# Refining an antibody against a RelE/StbE toxin

Our starting design is an antibody Fv that sits against two helices of its target, a RelE/StbE family mRNA interferase toxin from a type II toxin-antitoxin system of Nitrososphaerota.

Target: MEKYRIQVARRFEKDFRTLDWEMKRRADSIIRRLEAEPFIGKPLRGELKGKRSLRIGNYRIIYVIDEKNRIITLLTIRPRRTAYR

Starting design: VH: DVQLQESGPSLVKPSQTLSLTCSVTGDSLSSEGWSWIRKFPGNRLEYMGYVLVIGITLYNPSLKSRISITRDTSKNQYYLDLNSVTTEDTATYYCANIEQNYWGQGTLVTVSA VL: DIVLTQSPATLSVTPGNSVSLSCRASQSRKAPFHWYQQKSHESPRLLIKYTSQSMSGIPSRFSGSGSGTDFTLSINSVETEDFGMYFCQQLGKNPPTFGGGTKLEIK

Every structure and outcome here is computed, and none has been tested by experiment. Antibody residues are labelled VH or VL and numbered sequentially along each chain; unlabelled residues belong to the target.

CDR-H2 makes most of the initial contacts, from Val8 and Phe16 across to Asp28 and Arg32, while VH Tyr47, VH Leu58 and VL Pro96 gather around Trp21. At each step, a script makes replacements in the parent sequence, the best design so far, and we compare the two.

## VH S31K/T57P and VL T51V

VH Ser31 grazes Arg32, VH Thr57 has a backbone hydrogen bond to Arg17, and VL Thr51 has no steady contact. Predicted binding is essentially unchanged, so the parent stays. The lysine gains a backbone hydrogen bond to Arg32 and the proline loses the one to Arg17, perhaps an even trade.

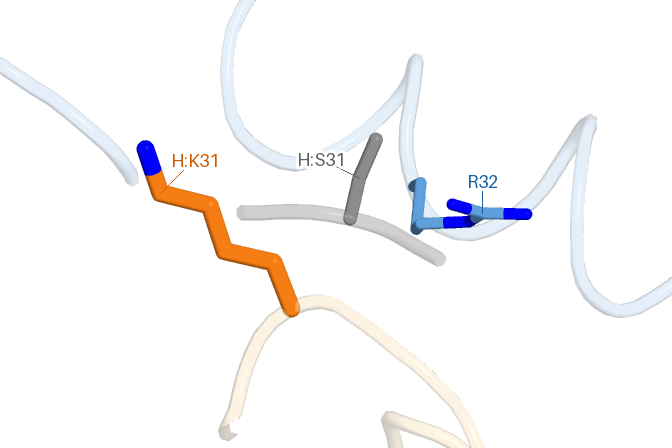
VH S31K beside Arg32, with the old side chain gray, the new one orange and target residues blue. The close-ups each come from a single predicted structure, whose polar contacts are dashed; the text follows the consensus of the predictions, so the two can differ.

## VH L52R/I54L/E99D

VH Leu52 rests against Phe16 and Asp28, VH Ile54 against Ile6, Val8 and Ile31, and VH Glu99 brushes Arg25. The variant underperforms in silico and is dropped. It has no reliable pose to inspect, though a bulky, charged arginine may sit poorly beside Phe16.

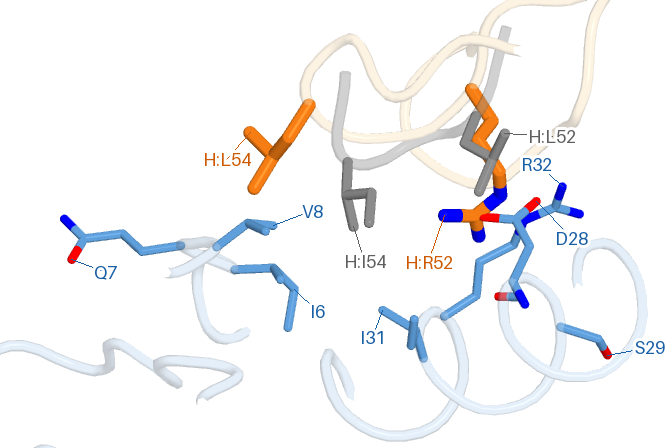
VH I54L/L52R laid onto the parent's pose, near Ile6, Val8, Asp28 and Ile31.

## VL P32I/L91Y/N94L

In VL, Pro32, Leu91 and Asn94 only skim the target's Glu22, Arg25 and Trp21, respectively. The modelled interface holds level, and we keep the parent. All three new side chains make closer contact, and the tyrosine hydrogen-bonds to Arg25, so extra contacts alone do not guarantee a gain.

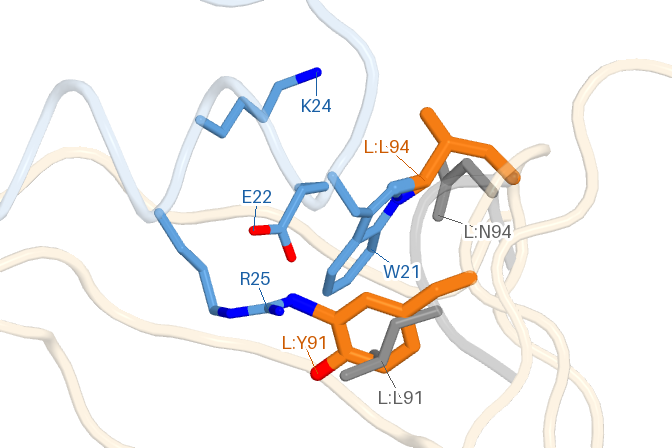
VL L91Y/N94L with Trp21, Glu22, Lys24 and Arg25.

## VH T57N/Y59W

Here we replace VH Thr57, the partner of Arg17, and VH Tyr59, at the fringe of Trp21. The pair performs much like the parent in silico and is set aside. Neither new residue holds the target, but the pose shifts, and fresh contacts with Arg25, Ser29 and Arg32 may compensate.

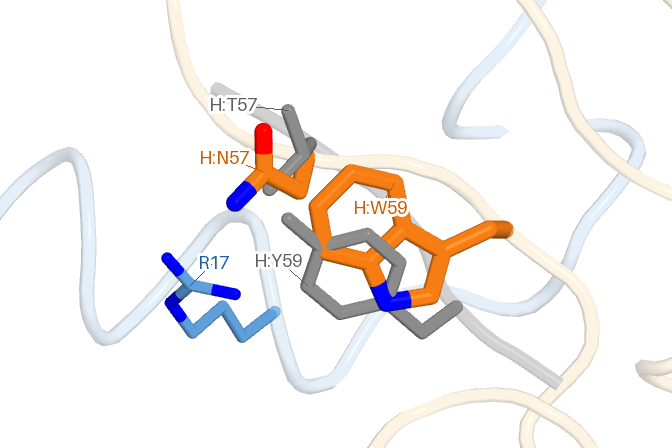
VH Y59W/T57N near Arg17.

## VH L52H/V53F/I56K

VH Leu52 meets Phe16 and Asp28, VH Val53 meets Arg32, and VH Ile56 lies on Glu13 and Phe16. This combination is predicted to destabilize the complex, and we discard it. No dependable pose emerges. Putting two polar side chains against Phe16 is one possible cause.

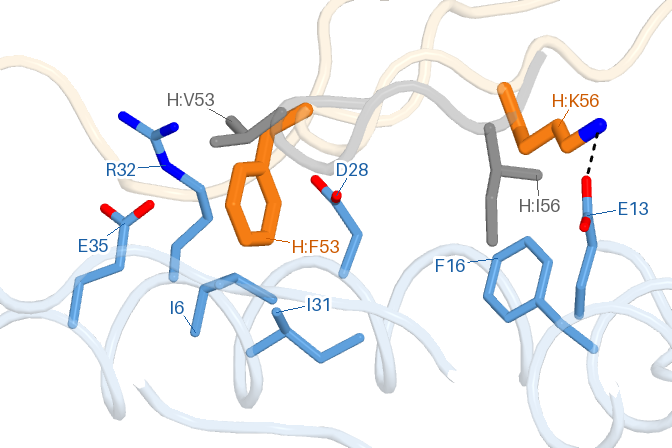
VH V53F/I56K with Glu13, Phe16, Asp28, Arg32 and Glu35.

## VH S31Y/I56F

Again we start from VH Ser31, grazing Arg32, and VH Ile56, on Glu13 and Phe16. Predicted binding hardly moves, and the parent stands. Both aromatics keep the old contacts, suggesting that VH position 56 accepts another large hydrophobic residue.

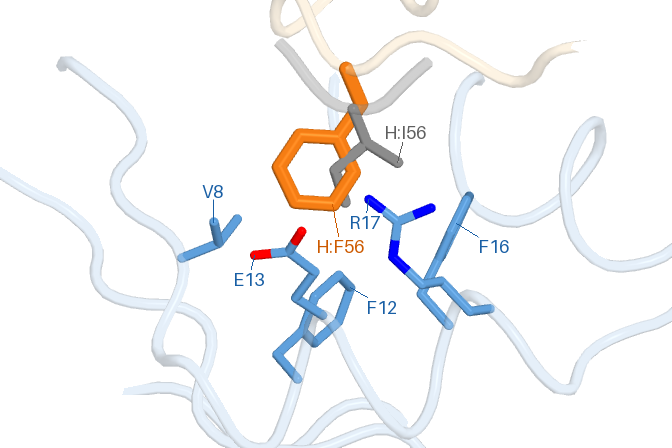
VH I56F with Val8, Phe12, Glu13, Phe16 and Arg17.

## VH L52S/V53Y

VH Leu52 lies between Phe16 and Asp28, while its neighbor VH Val53 reaches only Arg32. The modelled interface improves, and this becomes the parent sequence.

The serine still touches Phe16. The tyrosine stretches along Asp28, Arg32 and Glu35, hydrogen-bonding to Glu35 and, through its backbone, to Asp28. The pose shifts, and VH Glu32 forms a salt bridge with Arg25. Plausibly the smaller residue lets the loop settle while the ring covers the helix, but we cannot separate their contributions.

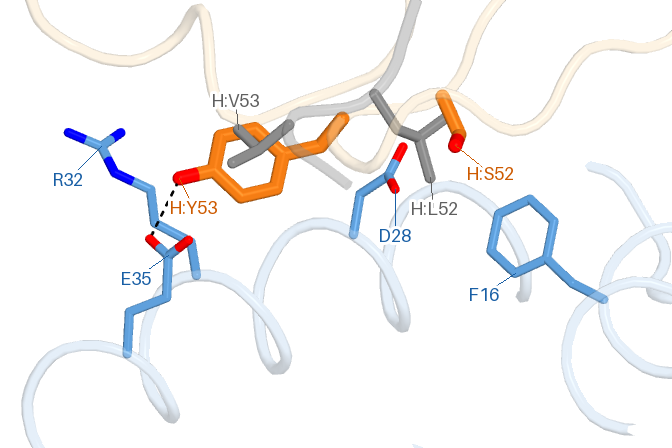
VH V53Y/L52S with Phe16, Asp28, Arg32 and Glu35.

## VH Y50F and VL Y50F

Each chain gives up a hydroxyl. VH Tyr50 contacts Trp21 and Lys24 and hydrogen-bonds to Asp28; VL Tyr50 leans on Glu22. The change is predicted to diminish binding and is not kept. VH Phe50 retains only Trp21, while VL Phe50 still meets Glu22. Purely nonpolar rings may be a poor match for these charged surroundings.

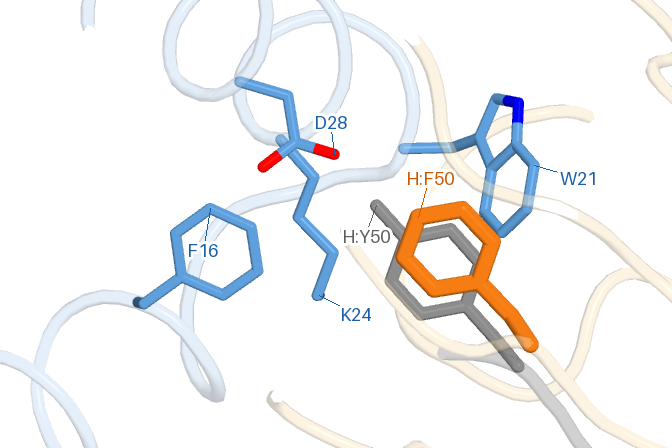
VH Y50F with Phe16, Trp21, Lys24 and Asp28.

## VH L29Y and VL Y50K

VH Leu29 is at the edge of Arg32, and VL Tyr50 still leans on Glu22. This pair outperforms the parent in silico and is carried forward.

VL Lys50 makes a salt bridge with Glu22, whereas VH Tyr29 remains peripheral, so charge pairing is the likelier explanation. Asp28 loses its hydrogen bonds to VH Tyr50 and VH Gly33, which suggests neither is essential.

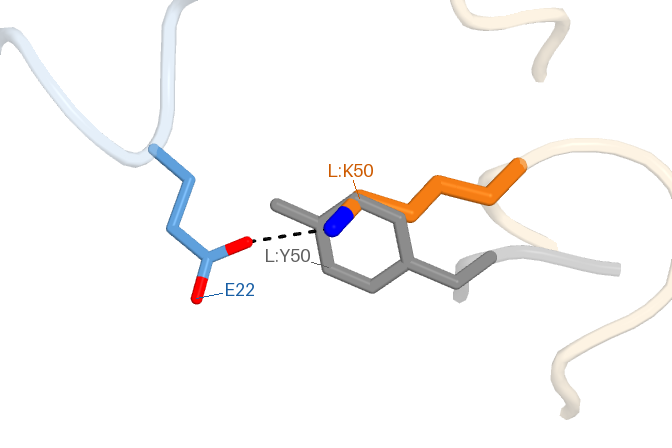
VL Y50K beside Glu22.

## VH Y29L/Y53S

VH Tyr29, just brushing Arg32, reverts to leucine, and serine replaces VH Tyr53, which spans Asp28, Arg32 and Glu35. The modelled interface deteriorates sharply, so both tyrosines stay. The serine hydrogen-bonds to Asp28 but cannot reach Arg32 or Glu35. That lost coverage probably matters most, although the reversion may contribute.

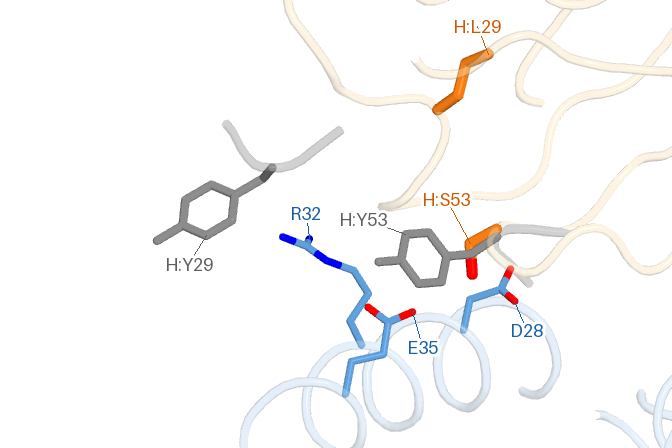
VH Y53S/Y29L with Asp28, Arg32 and Glu35.

## VH S30T/L58F/Q100F

VH Ser30 skims Arg32, VH Leu58 contacts Arg17 and Trp21, and VH Gln100 lies against Arg25. These replacements are predicted to destabilize the complex, and the parent remains. Neither phenylalanine finds a steady partner, and VH Glu99 moves from Trp21 to Arg25. The lost packing may account for the decline.

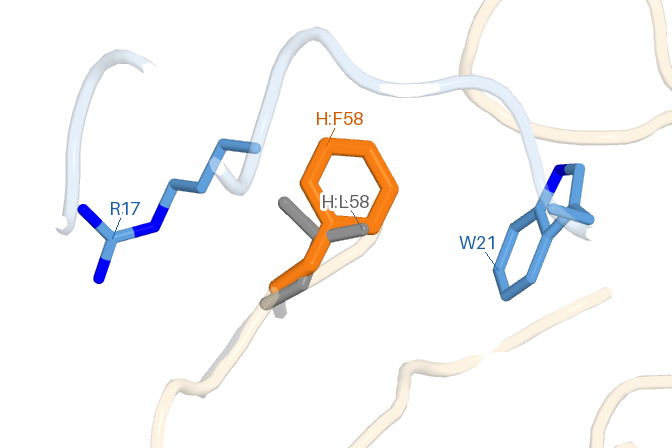
VH L58F near Arg17 and Trp21.

## VH L58F/E99D/N101Q

The replacement of VH Leu58, on Arg17 and Trp21, recurs with different company: VH Glu99 touches Trp21, and VH Asn101 has no stable contact. This set is predicted to boost binding, and we adopt all three.

VH Asp99 keeps Trp21 and forms a salt bridge with Arg25, its shorter side chain perhaps placing the charge better. VH Gln101 only grazes Arg25, and VH Ile54 picks up Ile6 and Phe12. VH Phe58 lacks steady contact in both this step and the previous one, so the accompanying replacements probably decide the difference.

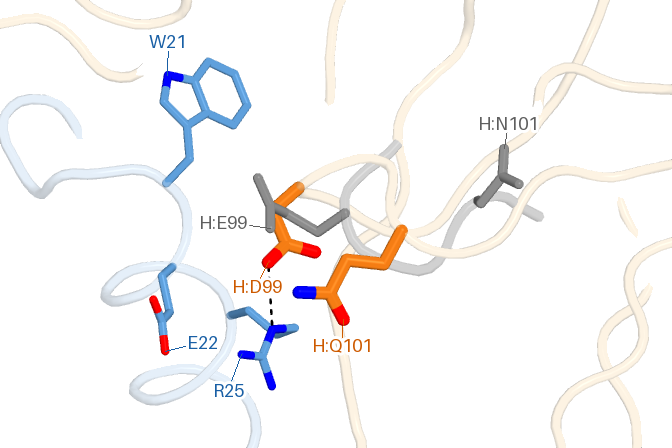
VH E99D/N101Q with Trp21, Glu22 and Arg25.

## VH Y50D and VL P32L/P95T

VH Tyr50 now sits against Phe16, Trp21 and Lys24, while neither VL proline holds the target. The trio is predicted to stabilize the complex, giving us a new parent sequence.

VH Asp50 scarcely reaches Trp21, and VL Thr95 makes no lasting contact. However, VL Leu32 settles against Glu22, and VL Gly92 gains a backbone-to-backbone hydrogen bond with Trp21. Removing the ring and two rigid prolines may let VL fit more closely, offsetting the backbone hydrogen bonds that VH loses to Asp28.

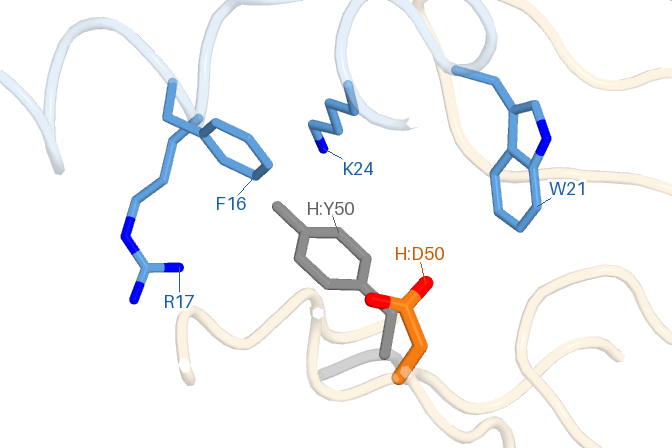
VH Y50D with Phe16, Arg17, Trp21 and Lys24.

## VH I56Q/F58Y

VH Ile56 covers Glu13, Phe16 and Arg17, and VH Phe58 brushes Arg17 and Lys24. The result underperforms in silico, and we leave it behind. The glutamine loses Glu13, and the tyrosine only skims Lys24. A polar amide is probably a poorer cover for Phe16 than isoleucine.

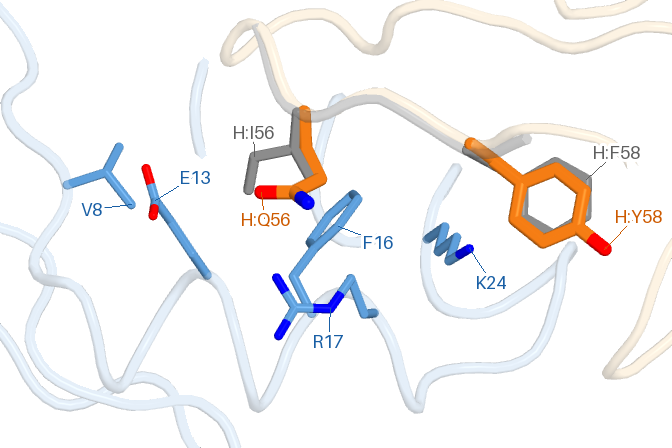
VH I56Q/F58Y with Glu13, Phe16, Arg17 and Lys24.

## VH S31Y/T57D

By now VH Ser31 rests on Arg32 and makes a backbone hydrogen bond to it, as VH Thr57 does to Arg17. The modelled interface is about as good as before, so nothing is adopted. The aspartate keeps its backbone bond and adds a salt bridge with Arg17, but the tyrosine largely lets go of Arg32. The two effects may cancel.

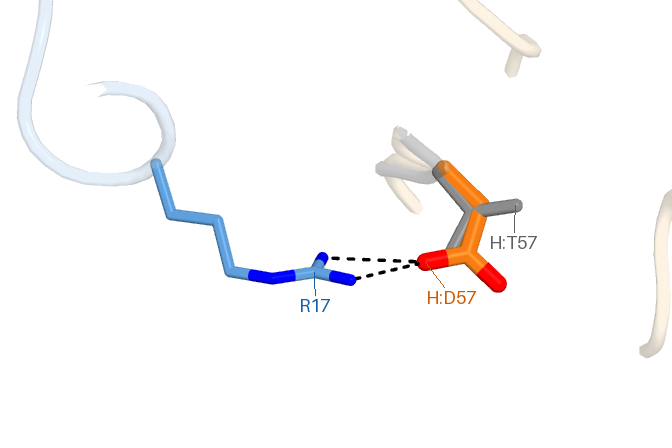
VH T57D beside Arg17.

## VH Y53W/I54R and VL L91A

VH Tyr53 spans Asp28, Arg32 and Glu35, VH Ile54 nestles among Val8, Phe12 and Ile31, and VL Leu91 touches Trp21. Predicted binding is greatly diminished, and the variant is rejected. With no trustworthy pose, we can only infer why. Arginine in a hydrophobic patch is a strong suspect, though the tyrosine hydroxyl and the leucine's bulk are also gone.

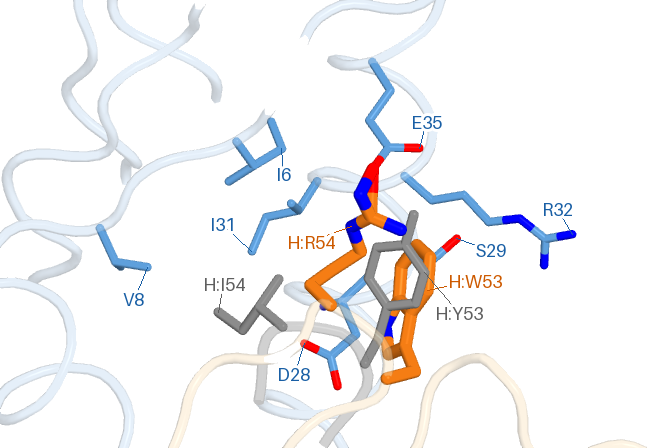
VH Y53W/I54R with Val8, Asp28, Ile31, Arg32 and Glu35.

## VH I56A/T57D and VL K93N

VH Ile56 covers Glu13, Phe16 and Arg17, VH Thr57 bonds to Arg17, and VL Lys93 hydrogen-bonds to the backbone of Thr18. This variant underperforms badly in silico, so the parent holds.

The aspartate again pairs with Arg17, but the alanine keeps only Phe16, and the asparagine gives up Thr18 for a glancing touch on Asp20. Since VH T57D appeared in a neutral variant earlier, the other two replacements are the likelier causes.

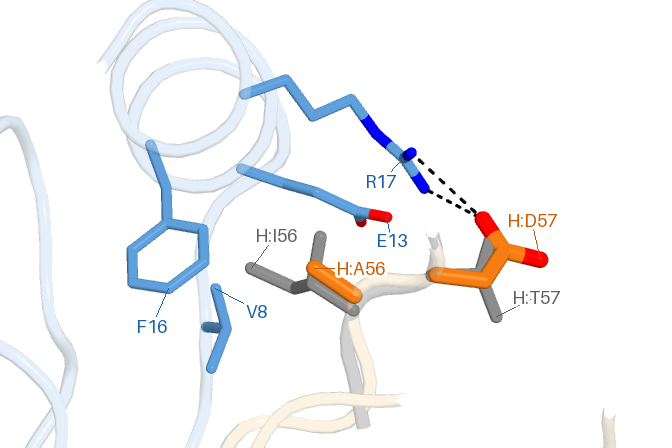
VH I56A/T57D with Val8, Glu13, Phe16 and Arg17.

## VL G92D/P96I

VL Gly92 bonds backbone to backbone with Trp21, and VL Pro96 lies against the same residue. The modelled interface deteriorates markedly, and neither replacement is kept. Both new residues still engage Trp21, but the backbone-to-backbone pairing is altered, VH Tyr47 loses Trp21 and VL Leu32 loses Glu22. Glycine and proline may give this loop a shape that the substitutes cannot match.

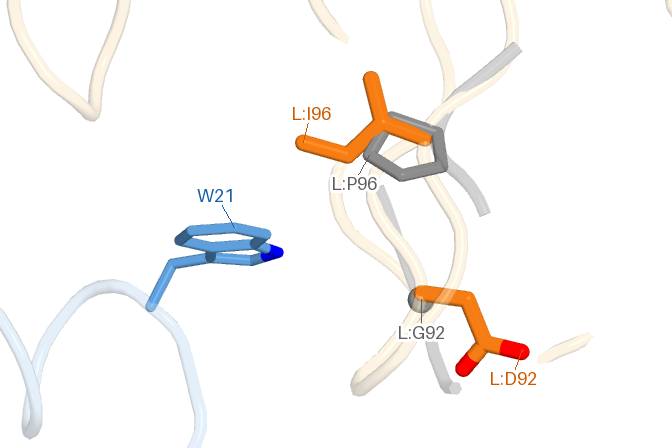
VL G92D/P96I at Trp21, with the old binder laid onto the new pose.

## What this target wants from a binder

The best design overall carries VH L29Y/Y50D/L52S/V53Y/L58F/E99D/N101Q and VL P32L/Y50K/P95T. It far outperforms the starting design in silico, and its interface is predicted with confidence.

Final design: VH: DVQLQESGPSLVKPSQTLSLTCSVTGDSYSSEGWSWIRKFPGNRLEYMGDVSYIGITFYNPSLKSRISITRDTSKNQYYLDLNSVTTEDTATYYCANIDQQYWGQGTLVTVSA VL: DIVLTQSPATLSVTPGNSVSLSCRASQSRKALFHWYQQKSHESPRLLIKKTSQSMSGIPSRFSGSGSGTDFTLSINSVETEDFGMYFCQQLGKNTPTFGGGTKLEIK

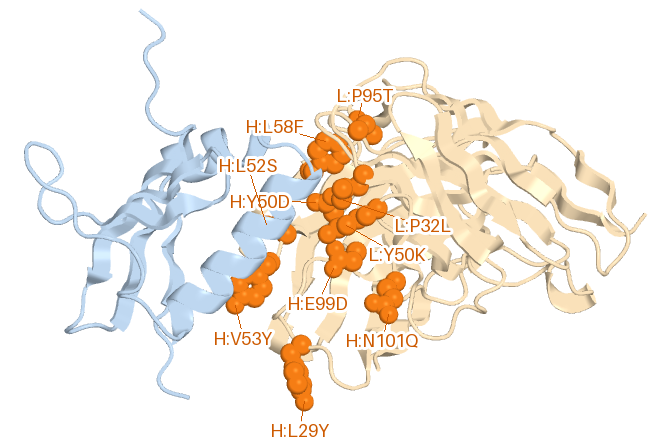
The whole final complex, target pale blue and binder pale orange, with side chains that differ from the start as orange spheres.

Because replacements came in groups, the preference at any one position is an inference. In CDR-H2, the predictions favor a small serine at VH 52, tyrosine at VH 53 along Asp28, Arg32 and Glu35, and isoleucine at VH 54 among Val8, Phe12 and Ile31. VH 56 suits a substantial hydrophobic side chain over Phe16. On either side, backbone hydrogen bonds from VH Ser31 and VH Thr57 hold Arg32 and Arg17.

Trp21 is the other anchor, enclosed by VH Tyr47, VH Ile98, VL Leu91 and VL Pro96, with VL Gly92 bonding to its backbone. Nearby, VL Leu32 covers Glu22 and VL Lys93 reaches Thr18. Opposite charges facing Glu22 and Arg25, at VL 50 and VH 99, accompany predicted gains, although neither salt bridge is among the final model's main contacts.

The predictions argue against bulky or positively charged replacements at VH 52, shrinking VH Tyr53, charge at VH 54, small or polar residues at VH 56, and disturbing the VL glycine and proline that cradle Trp21.